Q: The target is a YcfA-like protein: MLGLGNGLCSVRRHVGRIRRTWERVINGEADANLDFDDVITLLMALGFRQRVRGSHHALMRPKLDRPLTLQRAGNKAKPYQVRQVRAVILAYNLDLEV
The starting antibody Fv is: VH: QVQLQESGPGLVAPSQSLSITCTVSGFSLANRYVNWVRQPPGKGLEWLGMILSDGSTNYNSALKSRLSISKDNSKSQVFLKMNSLHTDDTARYYCARKNHISLDYWGQGTTLTVSS VL: DIVLTQSPASLSASVGETVTITCRASGNINDRLAWYQQKQGKSPQLLVYYTSYLQDGVPSRFSGSGSGTQYSLKINSLQPDDFGSYYCQHGDNSTATFGGGTKLEIK

Here is the predicted structure of the unmutated complex.
Amino acid sequence: MLGLGNGLCSVRRHVGRIRRTWERVINGEADANLDFDDVITLLMALGFRQRVRGSHHALMRPKLDRPLTLQRAGNKAKPYQVRQVRAVILAYNLDLEV
Amino acid sequence: QVQLQESGPGLVAPSQSLSITCTVSGFSLANRYVNWVRQPPGKGLEWLGMILSDGSTNYNSALKSRLSISKDNSKSQVFLKMNSLHTDDTARYYCARKNHISLDYWGQGTTLTVSS
Amino acid sequence: DIVLTQSPASLSASVGETVTITCRASGNINDRLAWYQQKQGKSPQLLVYYTSYLQDGVPSRFSGSGSGTQYSLKINSLQPDDFGSYYCQHGDNSTATFGGGTKLEIK
Repeated sequence: MLGLGNGLCSVRRHVGRIRRTWERVINGEADANLDFDDVITLLMALGFRQRVRGSHHALMRPKLDRPLTLQRAGNKAKPYQVRQVRAVILAYNLDLEV
Repeated sequence: QVQLQESGPGLVAPSQSLSITCTVSGFSLANRYVNWVRQPPGKGLEWLGMILSDGSTNYNSALKSRLSISKDNSKSQVFLKMNSLHTDDTARYYCARKNHISLDYWGQGTTLTVSS
Repeated sequence: DIVLTQSPASLSASVGETVTITCRASGNINDRLAWYQQKQGKSPQLLVYYTSYLQDGVPSRFSGSGSGTQYSLKINSLQPDDFGSYYCQHGDNSTATFGGGTKLEIK
């Protein structure tokens, strides 16, 4: 089991981490305690593509009017960035499909 | 064109078990959560439980001992089972797809009557 | 467990009137509240999600508002098609619960 399922177990843990990040963003009770990289990974799972220059992350998706811009400042996303992400998810009625 | 459709036995005797099937199309059960909701005649909506994309389940605590939700991703089917039926379990049973915290698509529902 | 108390339980109104239905939560639900319309003999249909976001295809005369434990659905300029039952629902990633419903009848 472990040998044959090893690759599948890794995929399930990665999907599980993305799903937990989604839940925490939607739930809105942990906005000060989300890793910036996890937020970026969530956005990419929601169909965004990113362009990175220094600390500046521009995230783009079909049908989005303009890029969502997030600036890295340490390991944690700032609460206002998490609110921005949640607002985009809700305004465009996005759903996680991983 | 997301669709959900319930099918069940219609009439069942008390103390027996219920089995209802929700067949979905237009989305993958591997990626989405499905909820079960019932509505007794002339009454409000009661949440029964959900099955998550990974197959784990959460149930209404008042009904948990009698409920089992499962799915078959390859057949696009979700199953609701309920044991030890009472006449109070007479209701229309719905399956619905979860998006964010809400249920955005609902089946037509299937009526279960529990009667001797 | 969160309990939702909907009021009024029933309401009579005329076409063209504006009505407000309320939903009170037993604890803070952080805007995680939805509203559904159910017409006689039909399945519920999502109207509003996350307090104030309108589901696609819902007329703008529907609006949701609230925060904390107090939430409202407002229906401006009632149309004949708006009569039926309305339910609020709280949900998170593990559970859901519904309010008791409000029946909106033509006067």
How does it sit?

A: H: and L: mark the binder's heavy and light chains, each numbered sequentially; target residues have no prefix. H:His100 rests against Trp22, Ile26 and Leu90, and L:Tyr49, L:Tyr50 and L:Tyr53 gather around Leu90. H:Arg32 pairs with Asp95 and Glu97, and L:Arg32 with Glu29. Every structure, gain, loss and tie here is computed, not measured.

Q: What happens with alanine in place of L:Tyr49 and leucine in place of L:Tyr53?

A: Predicted affinity falls sharply. These framework and CDR-L2 rings both covered Leu90, and without them no reliable pose emerges. This mutant cannot separate the two effects.

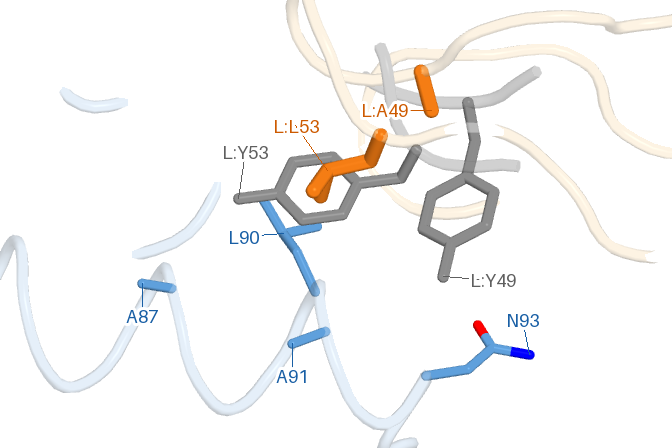
Alanine at L:49 and leucine at L:53 near Leu90, Ala91 and Asn93, with old side chains gray, new ones orange and target residues blue. In every panel, a dashed line is a polar contact in that particular model; the text follows the consensus of the predictions, so the two can differ.

Q: And tyrosine in place of H:Asn99, with glutamine in place of L:Tyr49?

A: The pair is predicted to be very harmful. H:Asn99, in CDR-H3, hydrogen-bonded to Asn93, which L:Tyr49 also touched. The mutant's placement is uncertain, and either replacement could be responsible.

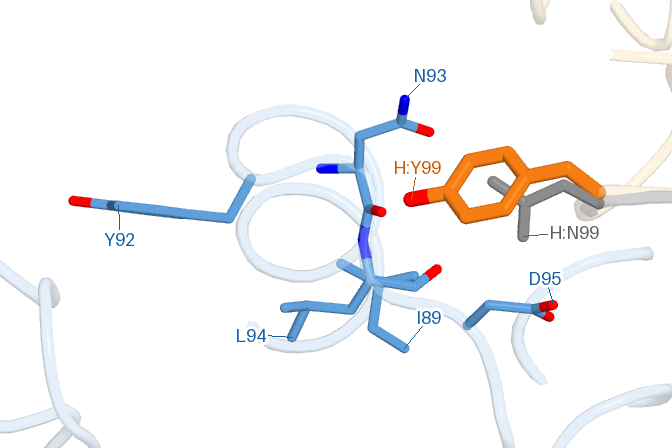
Tyrosine at H:99, laid onto the earlier pose, near Asn93, Leu94 and Asp95.

Q: Glutamate in place of L:Tyr49?

A: It is predicted to be harmless, though the template, the best design so far, stays unchanged. The hydrogen bond to Leu90's backbone goes, and glutamate makes no lasting contact. Two other bonds to Asn93 disappear while H:His100 gains Ile89. This tyrosine seems dispensable.

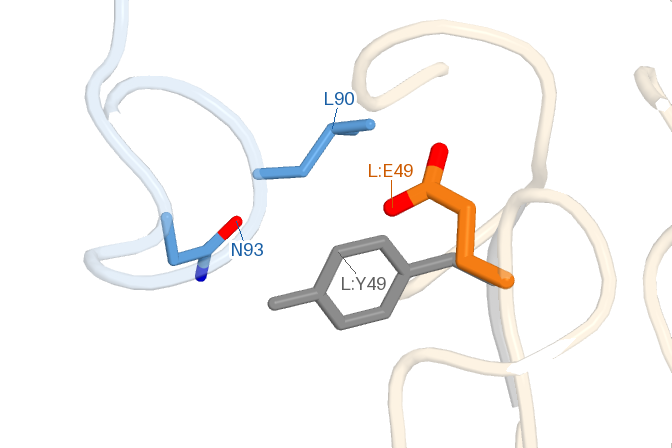
Glutamate at L:49, with Leu90 and Asn93.

Q: Tyrosine in place of H:Asn99, by itself?

A: The mutant underperforms badly in silico, with no dependable pose. The small amide bonded to Asn93 and lay against Asp95, where a bulky ring probably cannot fit. This replacement could alone account for the earlier pair's result.

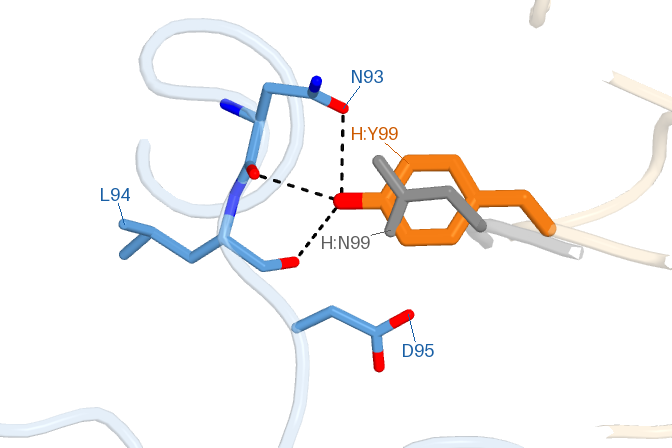
Tyrosine at H:99, with Asn93, Leu94 and Asp95.

Q: What about arginine in place of H:Asn31 and glutamine in place of H:His100?

A: The modelled interface deteriorates. In CDR-H1, arginine still touches Glu97 and Val98 but loses the hydrogen bonds to Arg19 and Glu97. Glutamine keeps Trp22 and Asn93 and bonds to Leu94's backbone, yet leaves Ile26 and Leu90. Either loss may matter.

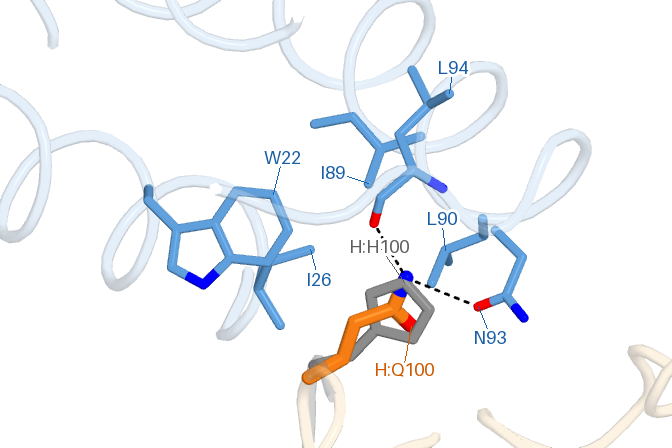
Glutamine at H:100, with Trp22, Ile26, Leu90, Asn93 and Leu94.

Q: Leucine in place of L:Tyr53, on its own?

A: That is predicted to weaken binding greatly, and the pose becomes uncertain. Tyrosine lay over Leu90 and Ala91, so a broad, flat ring may suit this helix surface better than a branched chain. The first mutant's decline needs no other cause.

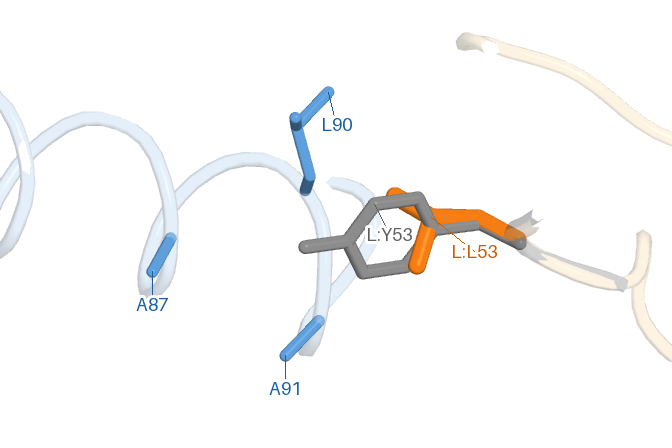
Leucine at L:53, laid onto the earlier pose, near Ala87, Leu90 and Ala91.

Q: Leucine in place of L:Arg32?

A: Predicted affinity falls steeply, with no trustworthy pose. This CDR-L1 arginine formed a salt bridge with Glu29 and hydrogen-bonded to Asn27's side chain and backbone. Leucine can do neither, which likely explains the drop.

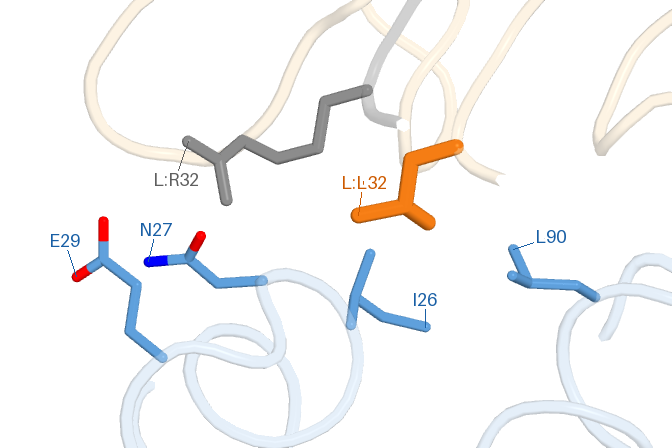
Leucine at L:32, with Ile26, Asn27 and Glu29.

Q: Phenylalanine in place of L:Tyr49?

A: Predicted affinity holds about level, and the template stands. The ring still meets Leu90 and Asn93, losing only the bond to Leu90's backbone. As with glutamate, that bond appears to count for little.

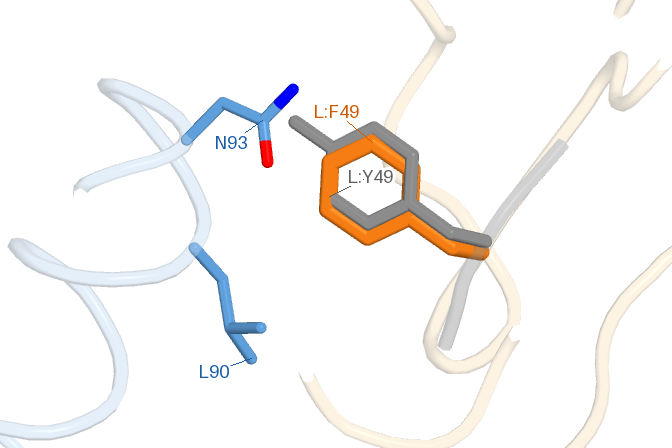
Phenylalanine at L:49, with Leu90 and Asn93.

Q: Valine in place of H:Tyr33, plus threonine in place of L:Tyr49?

A: Together they are predicted to be severely harmful, leaving the pose unresolved. H:Tyr33, in CDR-H1, leaned on Arg19 and hydrogen-bonded to Glu23. Since L:49 tolerates two quite different replacements, valine is the likelier cause, though it is not tested alone.

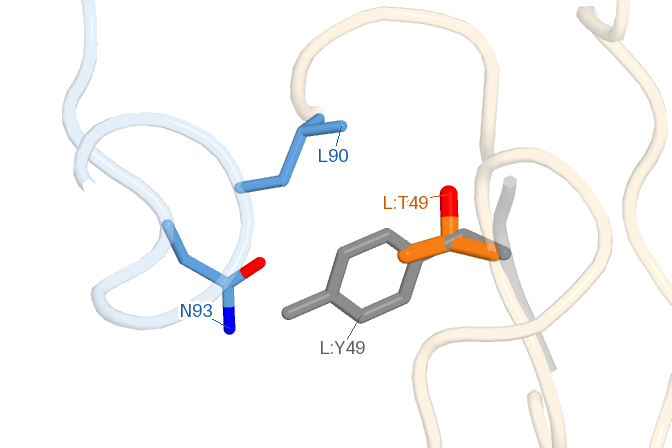
Threonine at L:49, with Leu90 and Asn93.

Q: Tyrosine in place of L:Asn93?

A: This mutant outperforms the template in silico and succeeds it. The CDR-L3 asparagine reached only Glu23, bonding to its backbone. Tyrosine spreads across Glu23, Ile26 and Asn27 and hydrogen-bonds to Trp22. The wider coverage of the helix plausibly provides the gain.

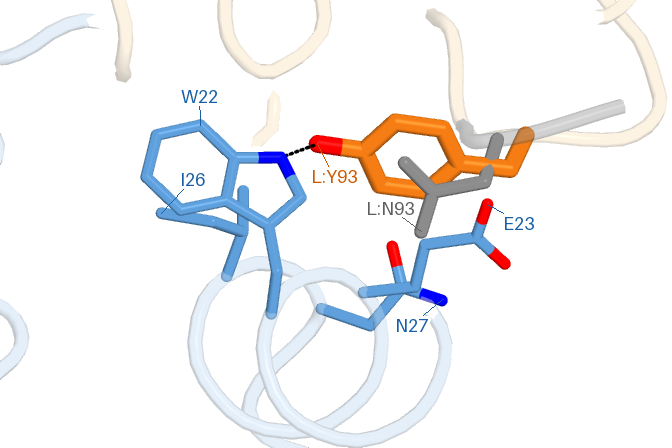
Tyrosine at L:93, with Trp22, Glu23, Ile26 and Asn27.

Q: Serine in place of L:Asp92?

A: The modelled interface deteriorates markedly. Both residues only graze Asn27, although neighboring L:Tyr93 loses its contact there. The contacts do not explain so large a drop; aspartate may help shape CDR-L3.

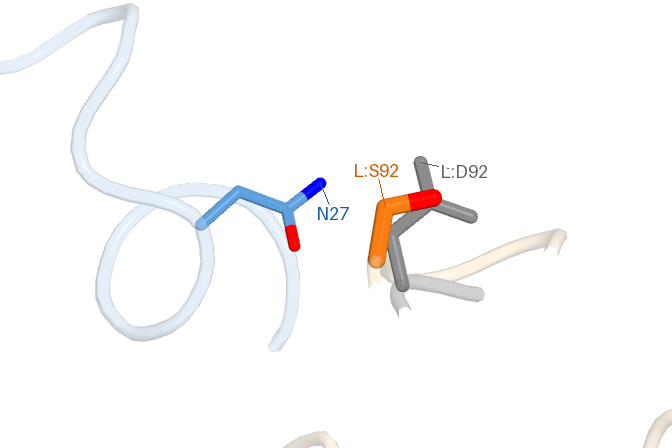
Serine at L:92, with Asn27.

Q: Glutamate in place of H:Lys98?

A: It is predicted to be helpful and joins the template. Neither residue keeps a contact with the target from this CDR-H3 position. Elsewhere, H:His100 trades Ile26 for Ile89, L:Asp92 gains a backbone hydrogen bond with Asn27, and H:Arg97 loses a salt bridge to Asp95. The benefit seems indirect, its cause unclear.

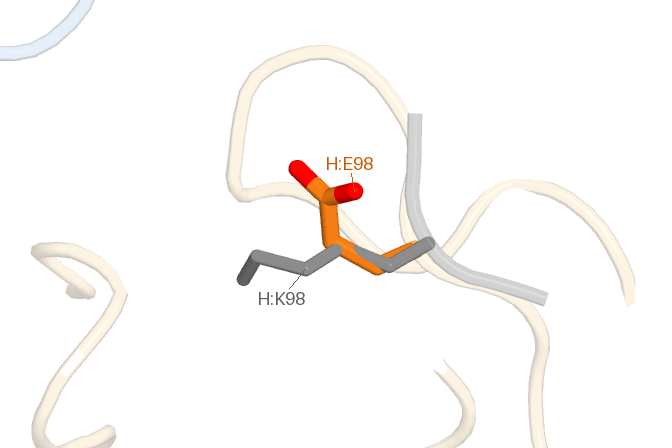
Glutamate at H:98, with no target residue close enough to draw.

Q: Lysine in place of H:Leu52, with leucine in place of H:Ile101?

A: Predicted affinity rises, and both are carried forward. In CDR-H2, a leucine that scarcely reached Glu23 gives way to a lysine forming a salt bridge with it. H:Leu101 touches Ile26, as isoleucine did. The new charge pair is an attractive explanation, but neither replacement is isolated.

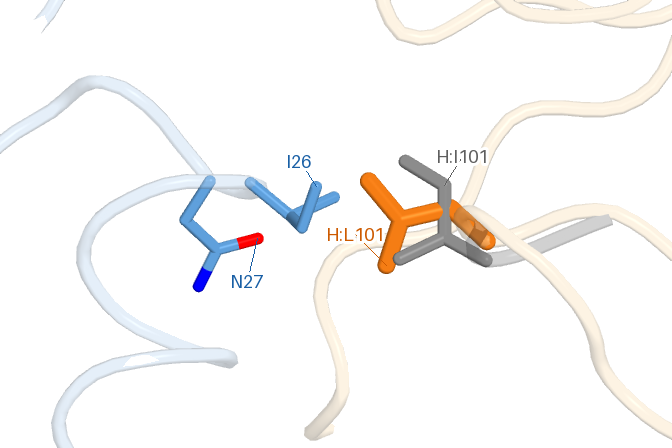
Leucine at H:101, with Ile26 and Asn27.

Q: Tryptophan in place of H:Arg32?

A: It is predicted to weaken binding drastically, and no convincing pose remains. This CDR-H1 arginine formed a salt bridge with Asp95. A large neutral ring probably suits that acidic loop poorly.

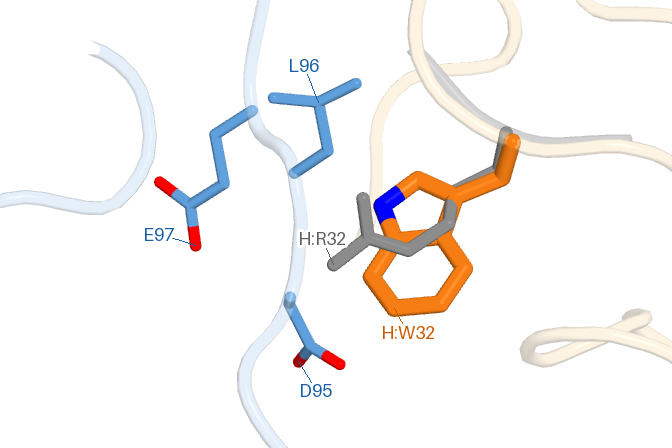
Tryptophan at H:32, laid onto the earlier pose, near Asp95, Leu96 and Glu97.

Q: Aspartate in place of L:Tyr50 and histidine in place of L:Tyr93?

A: The mutant underperforms heavily in silico and cannot be placed reliably. L:Tyr50, in CDR-L2, bonded to Ile26's backbone and touched Ile26, Arg86 and Leu90, while L:Tyr93 also covered Ile26. Removing both rings may uncover a largely hydrophobic patch.

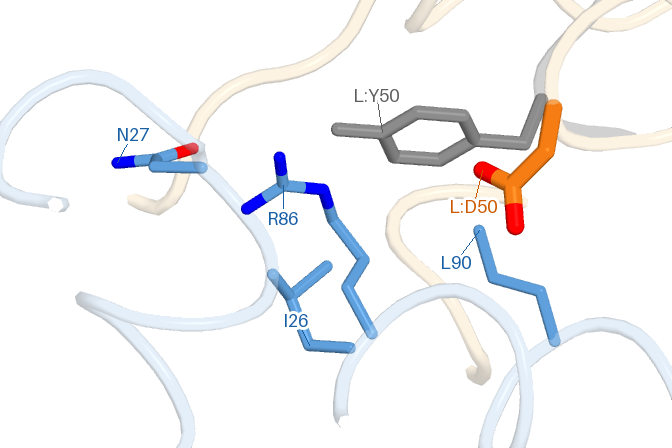
Aspartate at L:50, laid onto the earlier pose, near Ile26, Arg86 and Leu90.

Q: Histidine in place of L:Tyr93 alone?

A: It is predicted to be harmful, though less so than the pair. Histidine keeps Glu23 and Ile26 and hydrogen-bonds to Asn27, but loses the bond to Trp22, perhaps because it is shorter. The comparison suggests that aspartate at L:50 adds its own penalty.

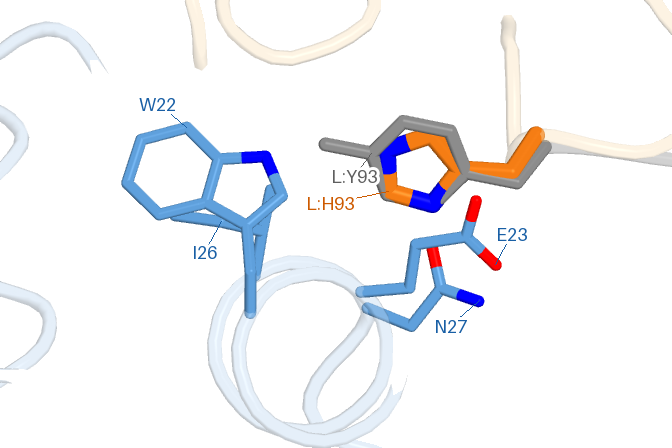
Histidine at L:93, with Trp22, Glu23, Ile26 and Asn27.

Q: Which design comes out best?

A: The template carrying L:Tyr93, H:Glu98, H:Lys52 and H:Leu101, which far outperforms the start in silico and has a confidently modelled interface.
Its sequence is: VH: QVQLQESGPGLVAPSQSLSITCTVSGFSLANRYVNWVRQPPGKGLEWLGMIKSDGSTNYNSALKSRLSISKDNSKSQVFLKMNSLHTDDTARYYCARENHLSLDYWGQGTTLTVSS VL: DIVLTQSPASLSASVGETVTITCRASGNINDRLAWYQQKQGKSPQLLVYYTSYLQDGVPSRFSGSGSGTQYSLKINSLQPDDFGSYYCQHGDYSTATFGGGTKLEIK

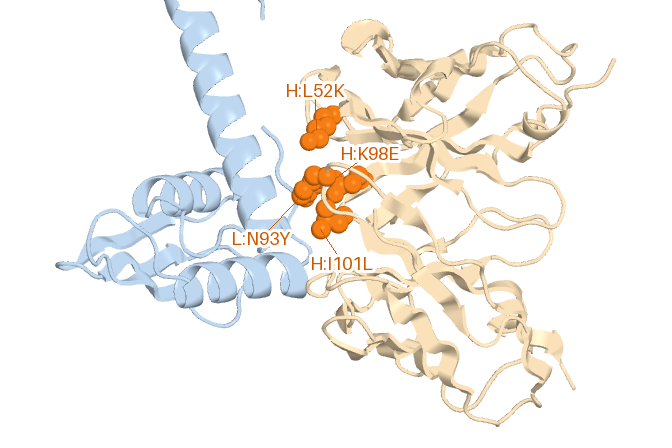
The final complex, target pale blue and binder pale orange, with side chains that differ from the start as orange spheres.

Q: What does this target want from a binder?

A: The predictions favor aromatic cover over its helices: tyrosine at L:53 on Leu90 and Ala91, at L:93 reaching Trp22, and probably at L:50 on Ile26. They favor positive charges facing its acidic residues, with L:Arg32 at Glu29, H:Arg32 at Asp95 and, less certainly, H:Lys52 at Glu23. The small amide of H:Asn99 suits Asn93. L:Asp92 and H:Glu98 are preferred for less evident reasons, and H:Asn31, H:Tyr33 and H:His100 look worth keeping, though they are changed only in pairs. L:49 accepts phenylalanine or glutamate. The predictions argue against bulk at H:99, neutral hydrophobic replacements for either binder Arg32, and smaller side chains at L:53 or L:93.